Target: RodZ domain-containing protein from Cyanobium (possibly a single domain of it).

Target sequence: MLGLPQLLSRRSLPVVDRSPVPTVGQRPLPAILATLRLEARGGQSWVRVERLEGEKVLDTILEPGQSRELALGSGLKIRSGRPDLLYVAVGTSRPQPIGGVSDLDWYEFRP

Starting minibinder: QFSKMERFALEMAYDRLGEGPSREEVRRFFEERGRAVPTPYKTPEEMADAMARKLEAFREEKRRAQ

Predicted starting complex, target first:
Amino acid sequence: MLGLPQLLSRRSLPVVDRSPVPTVGQRPLPAILATLRLEARGGQSWVRVERLEGEKVLDTILEPGQSRELALGSGLKIRSGRPDLLYVAVGTSRPQPIGGVSDLDWYEFRP
Amino acid sequence: QFSKMERFALEMAYDRLGEGPSREEVRRFFEERGRAVPTPYKTPEEMADAMARKLEAFREEKRRAQ
């Protein structure tokens, strides 16, 4: 039953998890080169992104269909006014909502 | 106290607008953001008015927490 050996990705995308699990890979690219994609779907979403060290990276409202690609770097934290409408994908992962409508706290994404 | 949704909005405003925005600046700030958060208010105007009234109390809370 272990047909997917490549990833710890079973929990790498936050569904209801407070923190993402870092992906441990086989040396595709350095983790600092990984990208994180944000997209609003179904409605507007106010999104704030900071580096884990505190620098502001993004503070904007994404309209439905708008997206941003960000370098993951040493890590990002993200919070949204509509987490249920903010879809997040790291690398080539399938986009998923960052959280439910009441999940207004920071989510961390680490390499 | 502030609801979870209000606290989110006030934290974002506090971080962006600093210490002394006018009430009108606060209203404008929230007009752009009113549809992009869940809110207990019926209209963006009601949200903006409520946030303008509550921002000063929120700043006071932040100062005391230091």
């Amino acid at each position: 039953m272990l047909g997917l050996p490549q990833l710890l990705s079973r929990r790498s995308l936050p569904v209801v998890d407070r923190s993402p699990v870092p992906t441990v890979g086989q040396r595709p690219l350095p983790a600092i080169l990984a990208t994180l994609r944000l997209e609003a779907r179904g409605g507007q979403s106010w999104v704030r992104v900071e580096r884990l060290e505190g620098e502001k990276v993004l503070d904007t409202i994404l309209e439905p269909g708008q997206s941003r690609e960000l370098a993951l770097g040493s890590g990002l934290k993200i919070r949204s006014g509509r987490p249920d409408l903010l879809y997040v994908a790291v690398g080539t992962s399938r986009p998923q909502p960052i959280g439910g409508v009441s999940d207004l706290d920071w989510y961390e994404f680490r390499p | 106290q502030f609801s979870k949704m209000e606290r989110f909005a006030l934290e974002m405003a506090y971080d962006r607008l600093g210490e002394g925005p006018s009430r009108e600046e606060v209203r404008r700030f929230f007009e752009e953001r009113g549809r992009a958060v869940p809110t207990p208010y019926k209209t963006p105007e009601e949200m903006a008015d409520a946030m303008a009234r509550k921002l000063e109390a929120f700043r006071e809370e932040k100062r005391r927490a230091q």

All structures and binding outcomes described here are computed predictions, and none has been measured.

## Round 1: M12Q+R33G

With M12Q+R33G, the binder ranks far lower than the starting design, which remains the parent. Binder M12, in helix 1, lies against target W46 and R48, while binder R33, in helix 2, rests on target W46 and I61. The variant cannot be placed on the target with confidence. A polar amide at 12 and no side chain at 33 would both reduce the nonpolar cover over W46, but their effects cannot be separated here.

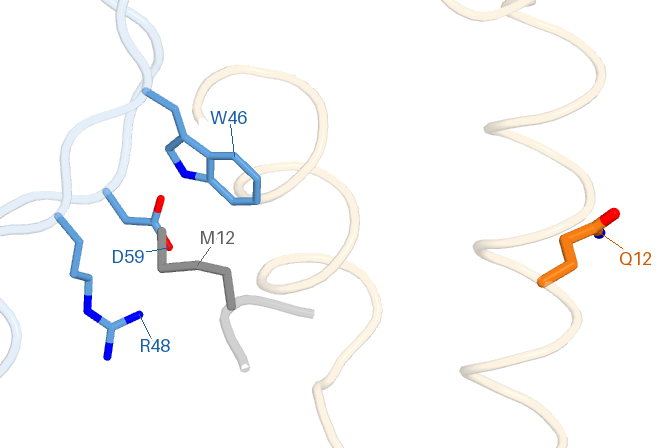
M12Q near target W46, R48 and D59, with the variant laid onto the parent's pose (old side chain gray, new one orange, target residues blue). These views use one predicted model apiece and draw its polar contacts as dashes; only those that persist from model to model count as bonds in the text.

## Round 2: M12E

The predicted effect of M12E is negative. The methionine's contacts with target W46 and R48 give way to an uncertain binding mode. Although glutamate could in principle pair with R48, it also puts a charge beside the tryptophan ring, where a nonpolar side chain probably fits better.

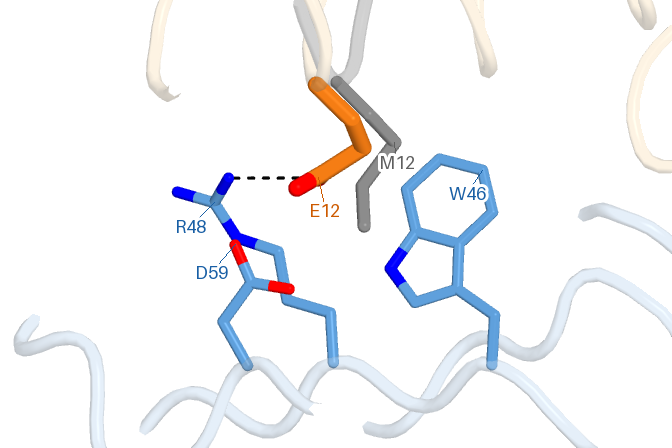
M12E with target W46, R48 and D59.

## Round 3: A36R

A36R is predicted to destabilize the complex severely. Binder A36, in helix 2, nestles against target Q44, S45, W46 and I61, and its backbone forms a hydrogen bond with that of W46. The arginine variant has no reliable docked structure. Such a close approach of the main chains likely leaves little room for a long side chain.

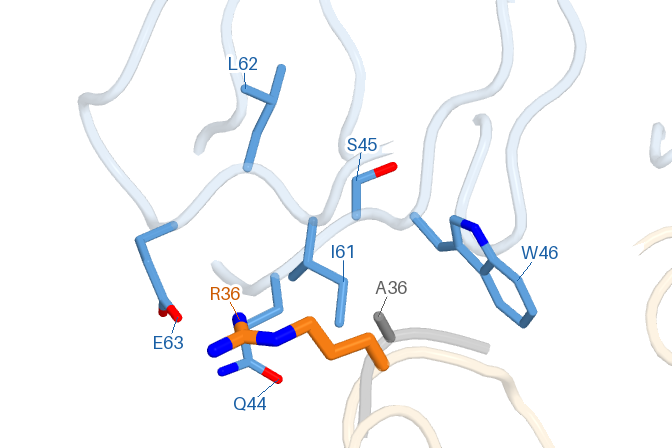
A36R laid onto the parent's pose, with target Q44, S45, W46 and I61 among the residues drawn.

## Round 4: F8N

F8N ranks much worse than the parent. The phenylalanine, in binder helix 1, spreads across target W46, R79, S80, G81 and L104; with asparagine, the prediction settles on no clear pose. Glycine and serine leave a shallow surface on which a flat ring can lie, and a small polar amide presumably cannot cover it.

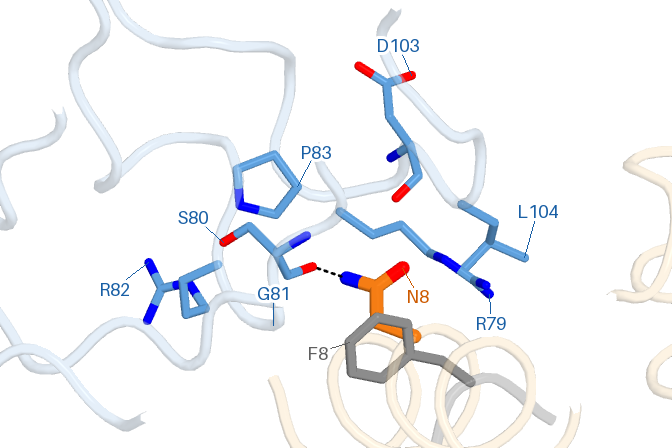
F8N with target R79, S80, G81, L104 and their neighbours.

## Round 5: A36V

The A36V variant is predicted to bind worse. Alanine's snug fit against target Q44, S45, W46 and I61 is replaced by a placement too uncertain to interpret. Valine is nonpolar but branches near the backbone and is less suited to a helix. Together with round 3, this suggests that position 36 needs to stay small.

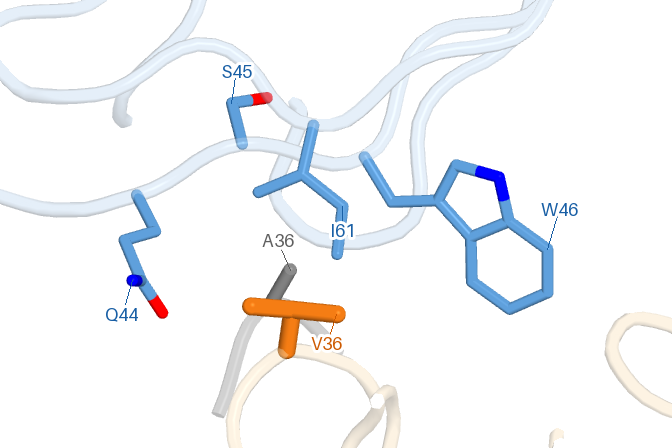
A36V with target Q44, S45, W46 and I61.

## Round 6: M12V+R35K

M12V+R35K ranks lower than the parent. Binder M12 reaches target W46 and R48, whereas binder R35, in helix 2, only grazes target Q44. No dependable pose emerges for the variant. Valine may be too short to stand in for methionine, but lysine, despite keeping the charge at 35, could also contribute.

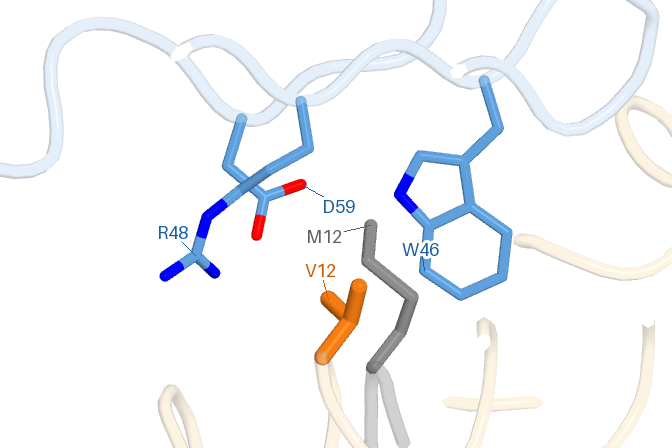
M12V with target W46, R48 and D59.

## Round 7: R35T

For R35T, the predicted effect is negative. The arginine has only a glancing contact with target Q44, yet the threonine variant is not docked confidently. So marginal a contact does not explain the result. One possibility is that the branched threonine disturbs the helix next to binder A36.

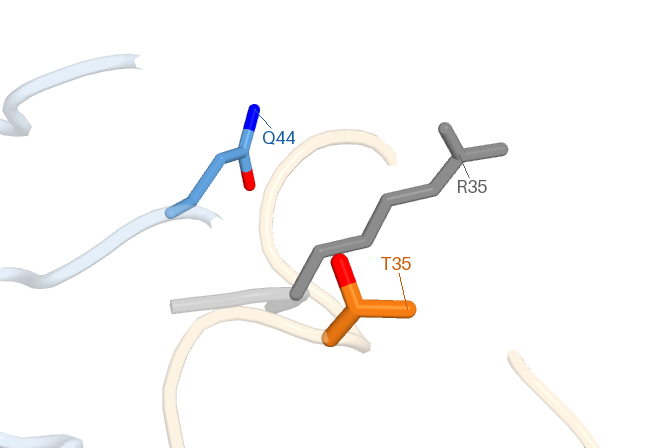
R35T with target Q44.

## Round 8: E11P

E11P is predicted to bind far worse. Binder E11 forms a salt bridge with target R79, and the proline variant's position on the target is unresolved. Proline removes the negative charge and also lacks the backbone NH that a helix needs. It may therefore distort helix 1 between F8 and M12, so this round does not show the value of the salt bridge alone.

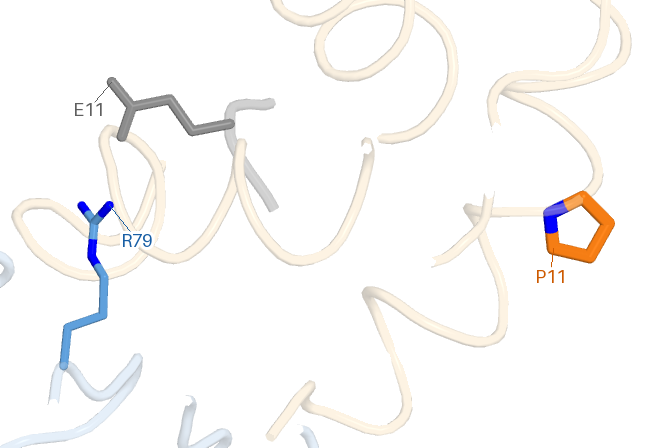
E11P laid onto the parent's pose, with target R79.

## Round 9: F29L

F29L ranks far higher and becomes the parent. Like the phenylalanine, the leucine in helix 2 rests on target W46, but the surrounding contacts shift. Binder F30 now reaches W46, binder D15 lies against target R48, and binder R33 gains a salt bridge with target D59. Binder F8 loses contact with W46, and binder A36 loses its backbone hydrogen bond to that residue. The smaller leucine may let the helices settle more comfortably around the tryptophan while keeping the contact nonpolar.

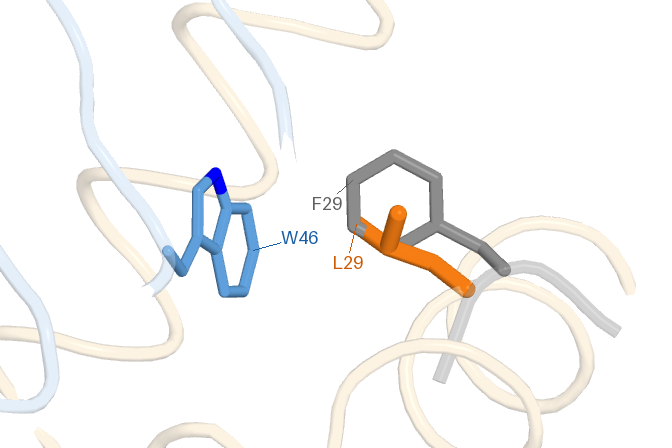
F29L with target W46.

## Round 10: F8W

F8W is predicted to destabilize the complex strongly, so the F29L design stays the parent. Binder F8 there covers target R79, S80, G81 and L104, whereas tryptophan yields no trustworthy arrangement. An aromatic ring is evidently not sufficient. With asparagine also ranking far lower, the site seems to favor a nonpolar group close to phenylalanine in size and shape.

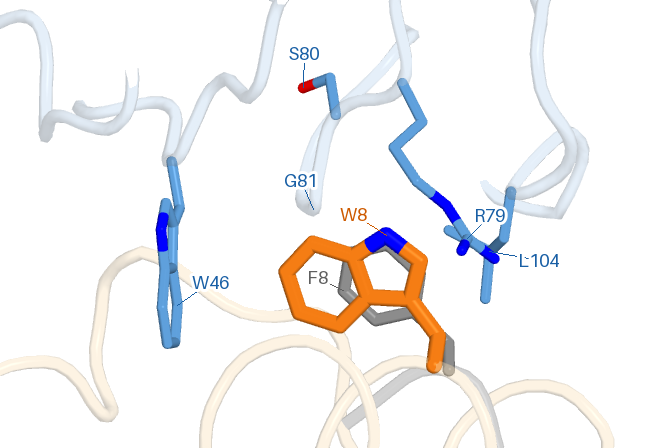
F8W with target W46, R79, S80, G81 and L104.

## Round 11: S3T+R16S

S3T+R16S is predicted to bind better, and both changes are carried forward. Binder position 3, in a loop, makes no consistent target contact as either residue. Binder R16, in helix 1, leans on target D59 and hydrogen-bonds to its backbone, but also lies near the positive charge of target K56. Serine hydrogen-bonds to D59 without that repulsion, while binder R33 loses a contact with target T60. Relief of the charge conflict is a plausible reason for the gain, though neither change is tested alone.

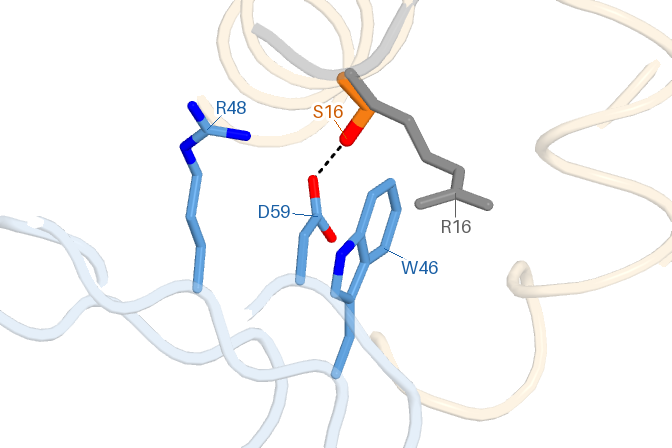
R16S with target W46, R48 and D59.

## Round 12: G34Y

The predicted effect of G34Y is positive, and the tyrosine joins the parent. Neither residue at this helix 2 position is in steady contact with the target. Elsewhere, binder D15 loses a backbone hydrogen bond to target R48, binder F30 leaves target W46, and binder R33 loses its salt bridge with target D59. These losses do not account for an improvement. Replacing a flexible glycine may instead steady the helix that carries R33 and A36.

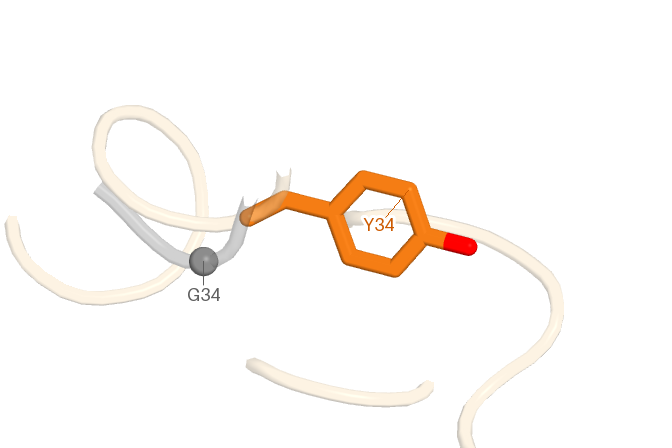
G34Y, with no target residue close enough to be drawn.

## Round 13: R35H

R35H ranks about level with the parent and is not kept. Histidine brushes target Q44 just as arginine does. Binder position 35 thus seems not to need a long, positive side chain in this background. The lower rank of threonine in round 7 may reflect its branching or the different parent.

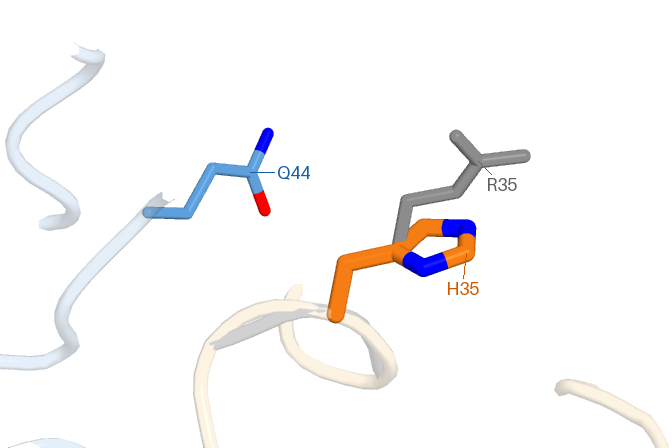
R35H with target Q44.

## Round 14: R33M

With R33M, the design ranks much lower. Binder R33 lies across target W46 and I61, and the methionine variant lacks a well-defined pose. Methionine can mimic the nonpolar stem of arginine but not its flat, charged tip. That tip may matter through interaction with the tryptophan ring or attraction to nearby target D59, although this parent has no salt bridge between R33 and D59.

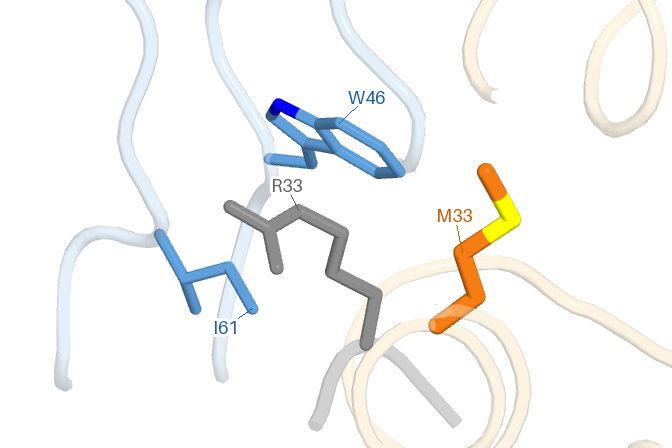
R33M with target W46 and I61.

## Round 15: A13F+E32D

A13F+E32D ranks worse, and neither change is retained. In binder helix 1, A13 scarcely reaches target W46, whereas F13 presses against it. In helix 2, E32 skims target Q44 and I61, and D32 skims only I61. Binder F8 and A9 gain contact with W46, binder P38 meets target R82, and binder D15 is no longer close to the like charge of target E50. However, binder L29 loses W46, and binder S16 loses its hydrogen bond to target D59. The new ring may displace L29, though the paired changes leave the cause open.

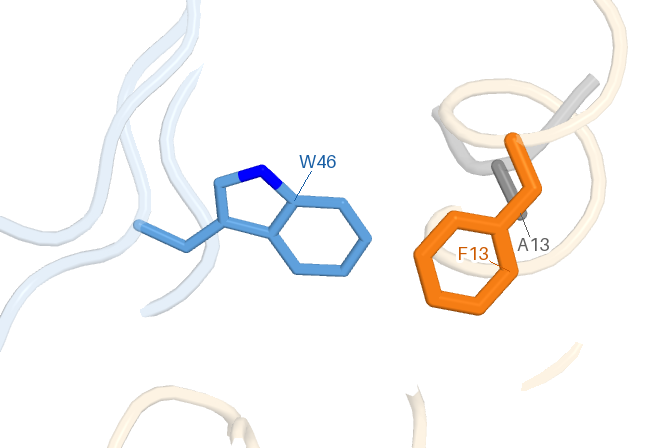
A13F with target W46.

## Round 16: E32D

On its own, E32D has an essentially neutral predicted effect, and the parent is unchanged. Aspartate keeps both the negative charge and the faint contacts with target Q44 and I61. This points to A13F as the likely source of the decline in round 15, and suggests that added bulk against W46 is not necessarily useful.

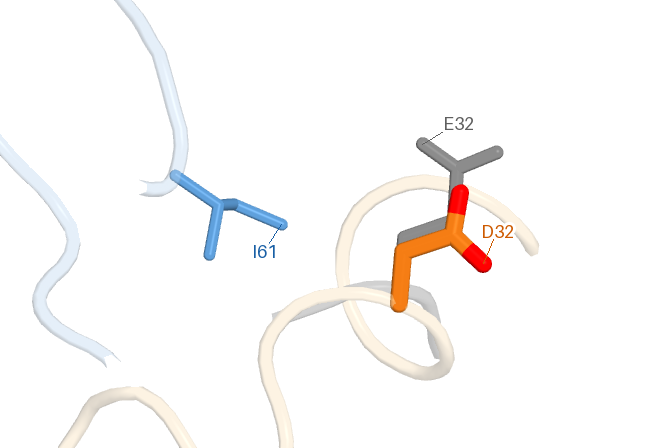
E32D with target I61.

## Round 17: M12L

M12L is predicted to bind about as well as the parent and is not adopted. Binder M12 now touches target W46, R48 and R79, and leucine keeps W46 and R48. Binder F8 and A9 gain contact with W46, and binder D15 forms a salt bridge with R48, while binder S16 loses its hydrogen bond to target D59. Leucine appears to supply enough nonpolar bulk and reach to replace methionine.

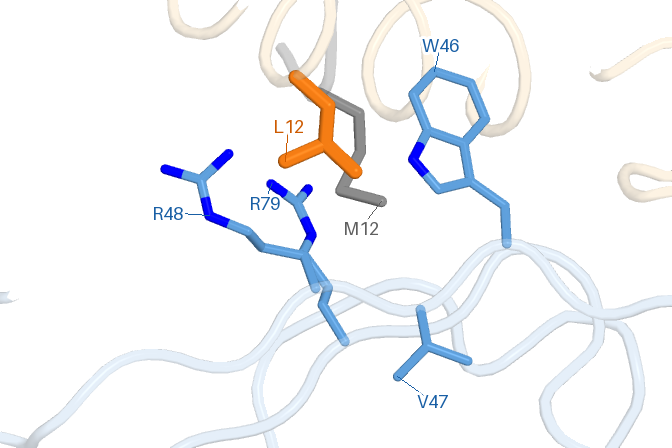
M12L with target W46, V47, R48 and R79.

## Round 18: L29E+P38L

The predicted effect of L29E+P38L is strongly negative. Binder L29 sits on target W46, and binder P38, in the loop after helix 2, sits on target G81. The variant's binding mode cannot be assigned with confidence. Glutamate would bring a charge against the tryptophan, and leucine would loosen a loop that proline constrains; either or both could be responsible.

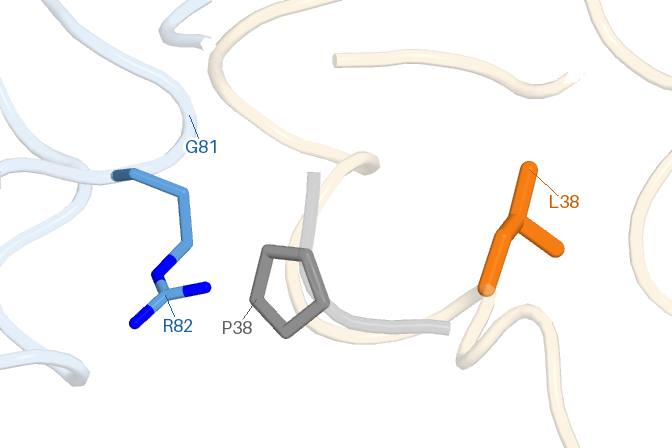
P38L laid onto the parent's pose, with target G81 and R82.

## Round 19: M12N

M12N ranks far worse than the parent. Asparagine retains methionine's contacts with target W46 and R48 but not R79. As with leucine, binder F8 and A9 gain W46, binder D15 pairs with R48, and binder S16 loses its hydrogen bond to target D59. Here binder F8 also loses target L104. Such similar contacts with such different outcomes suggest that side-chain chemistry is decisive: a short polar amide is costly to bury and covers the tryptophan poorly.

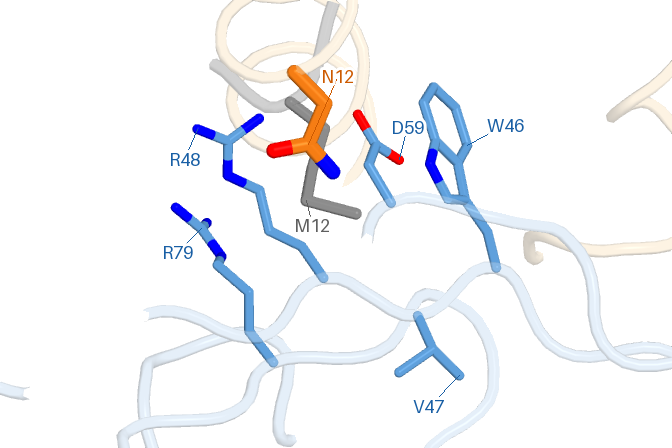
M12N with target W46, V47, R48, D59 and R79.

## Final design

The best design overall is the parent from round 12, carrying S3T+R16S+F29L+G34Y. It ranks far higher than the starting design, and its interface is predicted with confidence.

Final sequence: QFTKMERFALEMAYDSLGEGPSREEVRRLFEERYRAVPTPYKTPEEMADAMARKLEAFREEKRRAQ

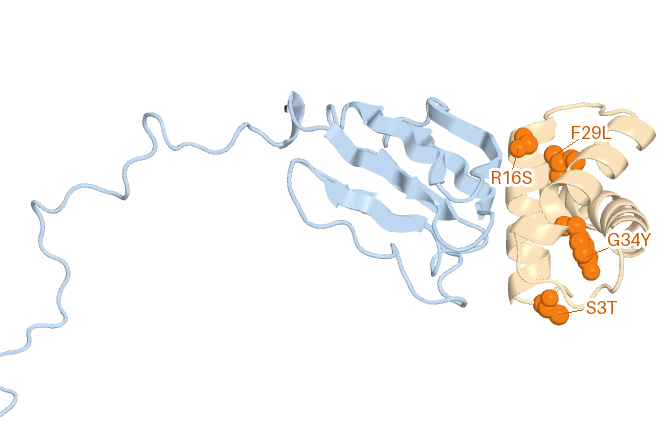
The whole final complex, with the target in pale blue, the binder in pale orange and the side chains that differ from the start as orange spheres.

## What the target favors

The predictions favor a closely fitted, largely nonpolar surround for target W46, supplied by binder M12, L29, R33, A36 and V37. Position 12 suits methionine or leucine, and leucine is much preferred to phenylalanine at 29. Position 33 favors arginine, lying across target W46 and I61. Position 36 favors alanine, whose backbone again hydrogen-bonds to that of W46 in the final model. Beside this cluster, binder F8 fits the target surface formed by R79, S80, G81 and L104, and binder P38 also rests on G81.

Polar contacts border the patch: binder E11 pairs with target R79, binder S16 hydrogen-bonds to target D59, and binder K4 hydrogen-bonds to the backbone of target S102. None of their contributions is isolated. Away from the target, tyrosine is favored over glycine at binder position 34, while the peripheral positions 32 and 35 tolerate aspartate and histidine, respectively.

The predictions disfavor polar or charged residues at binder position 12, asparagine or tryptophan at 8, larger side chains at 36 and probably 13, methionine at 33, threonine at 35 and proline at 11. Overall, they reward side chains of matched size and chemistry around target W46 more than additional contacts.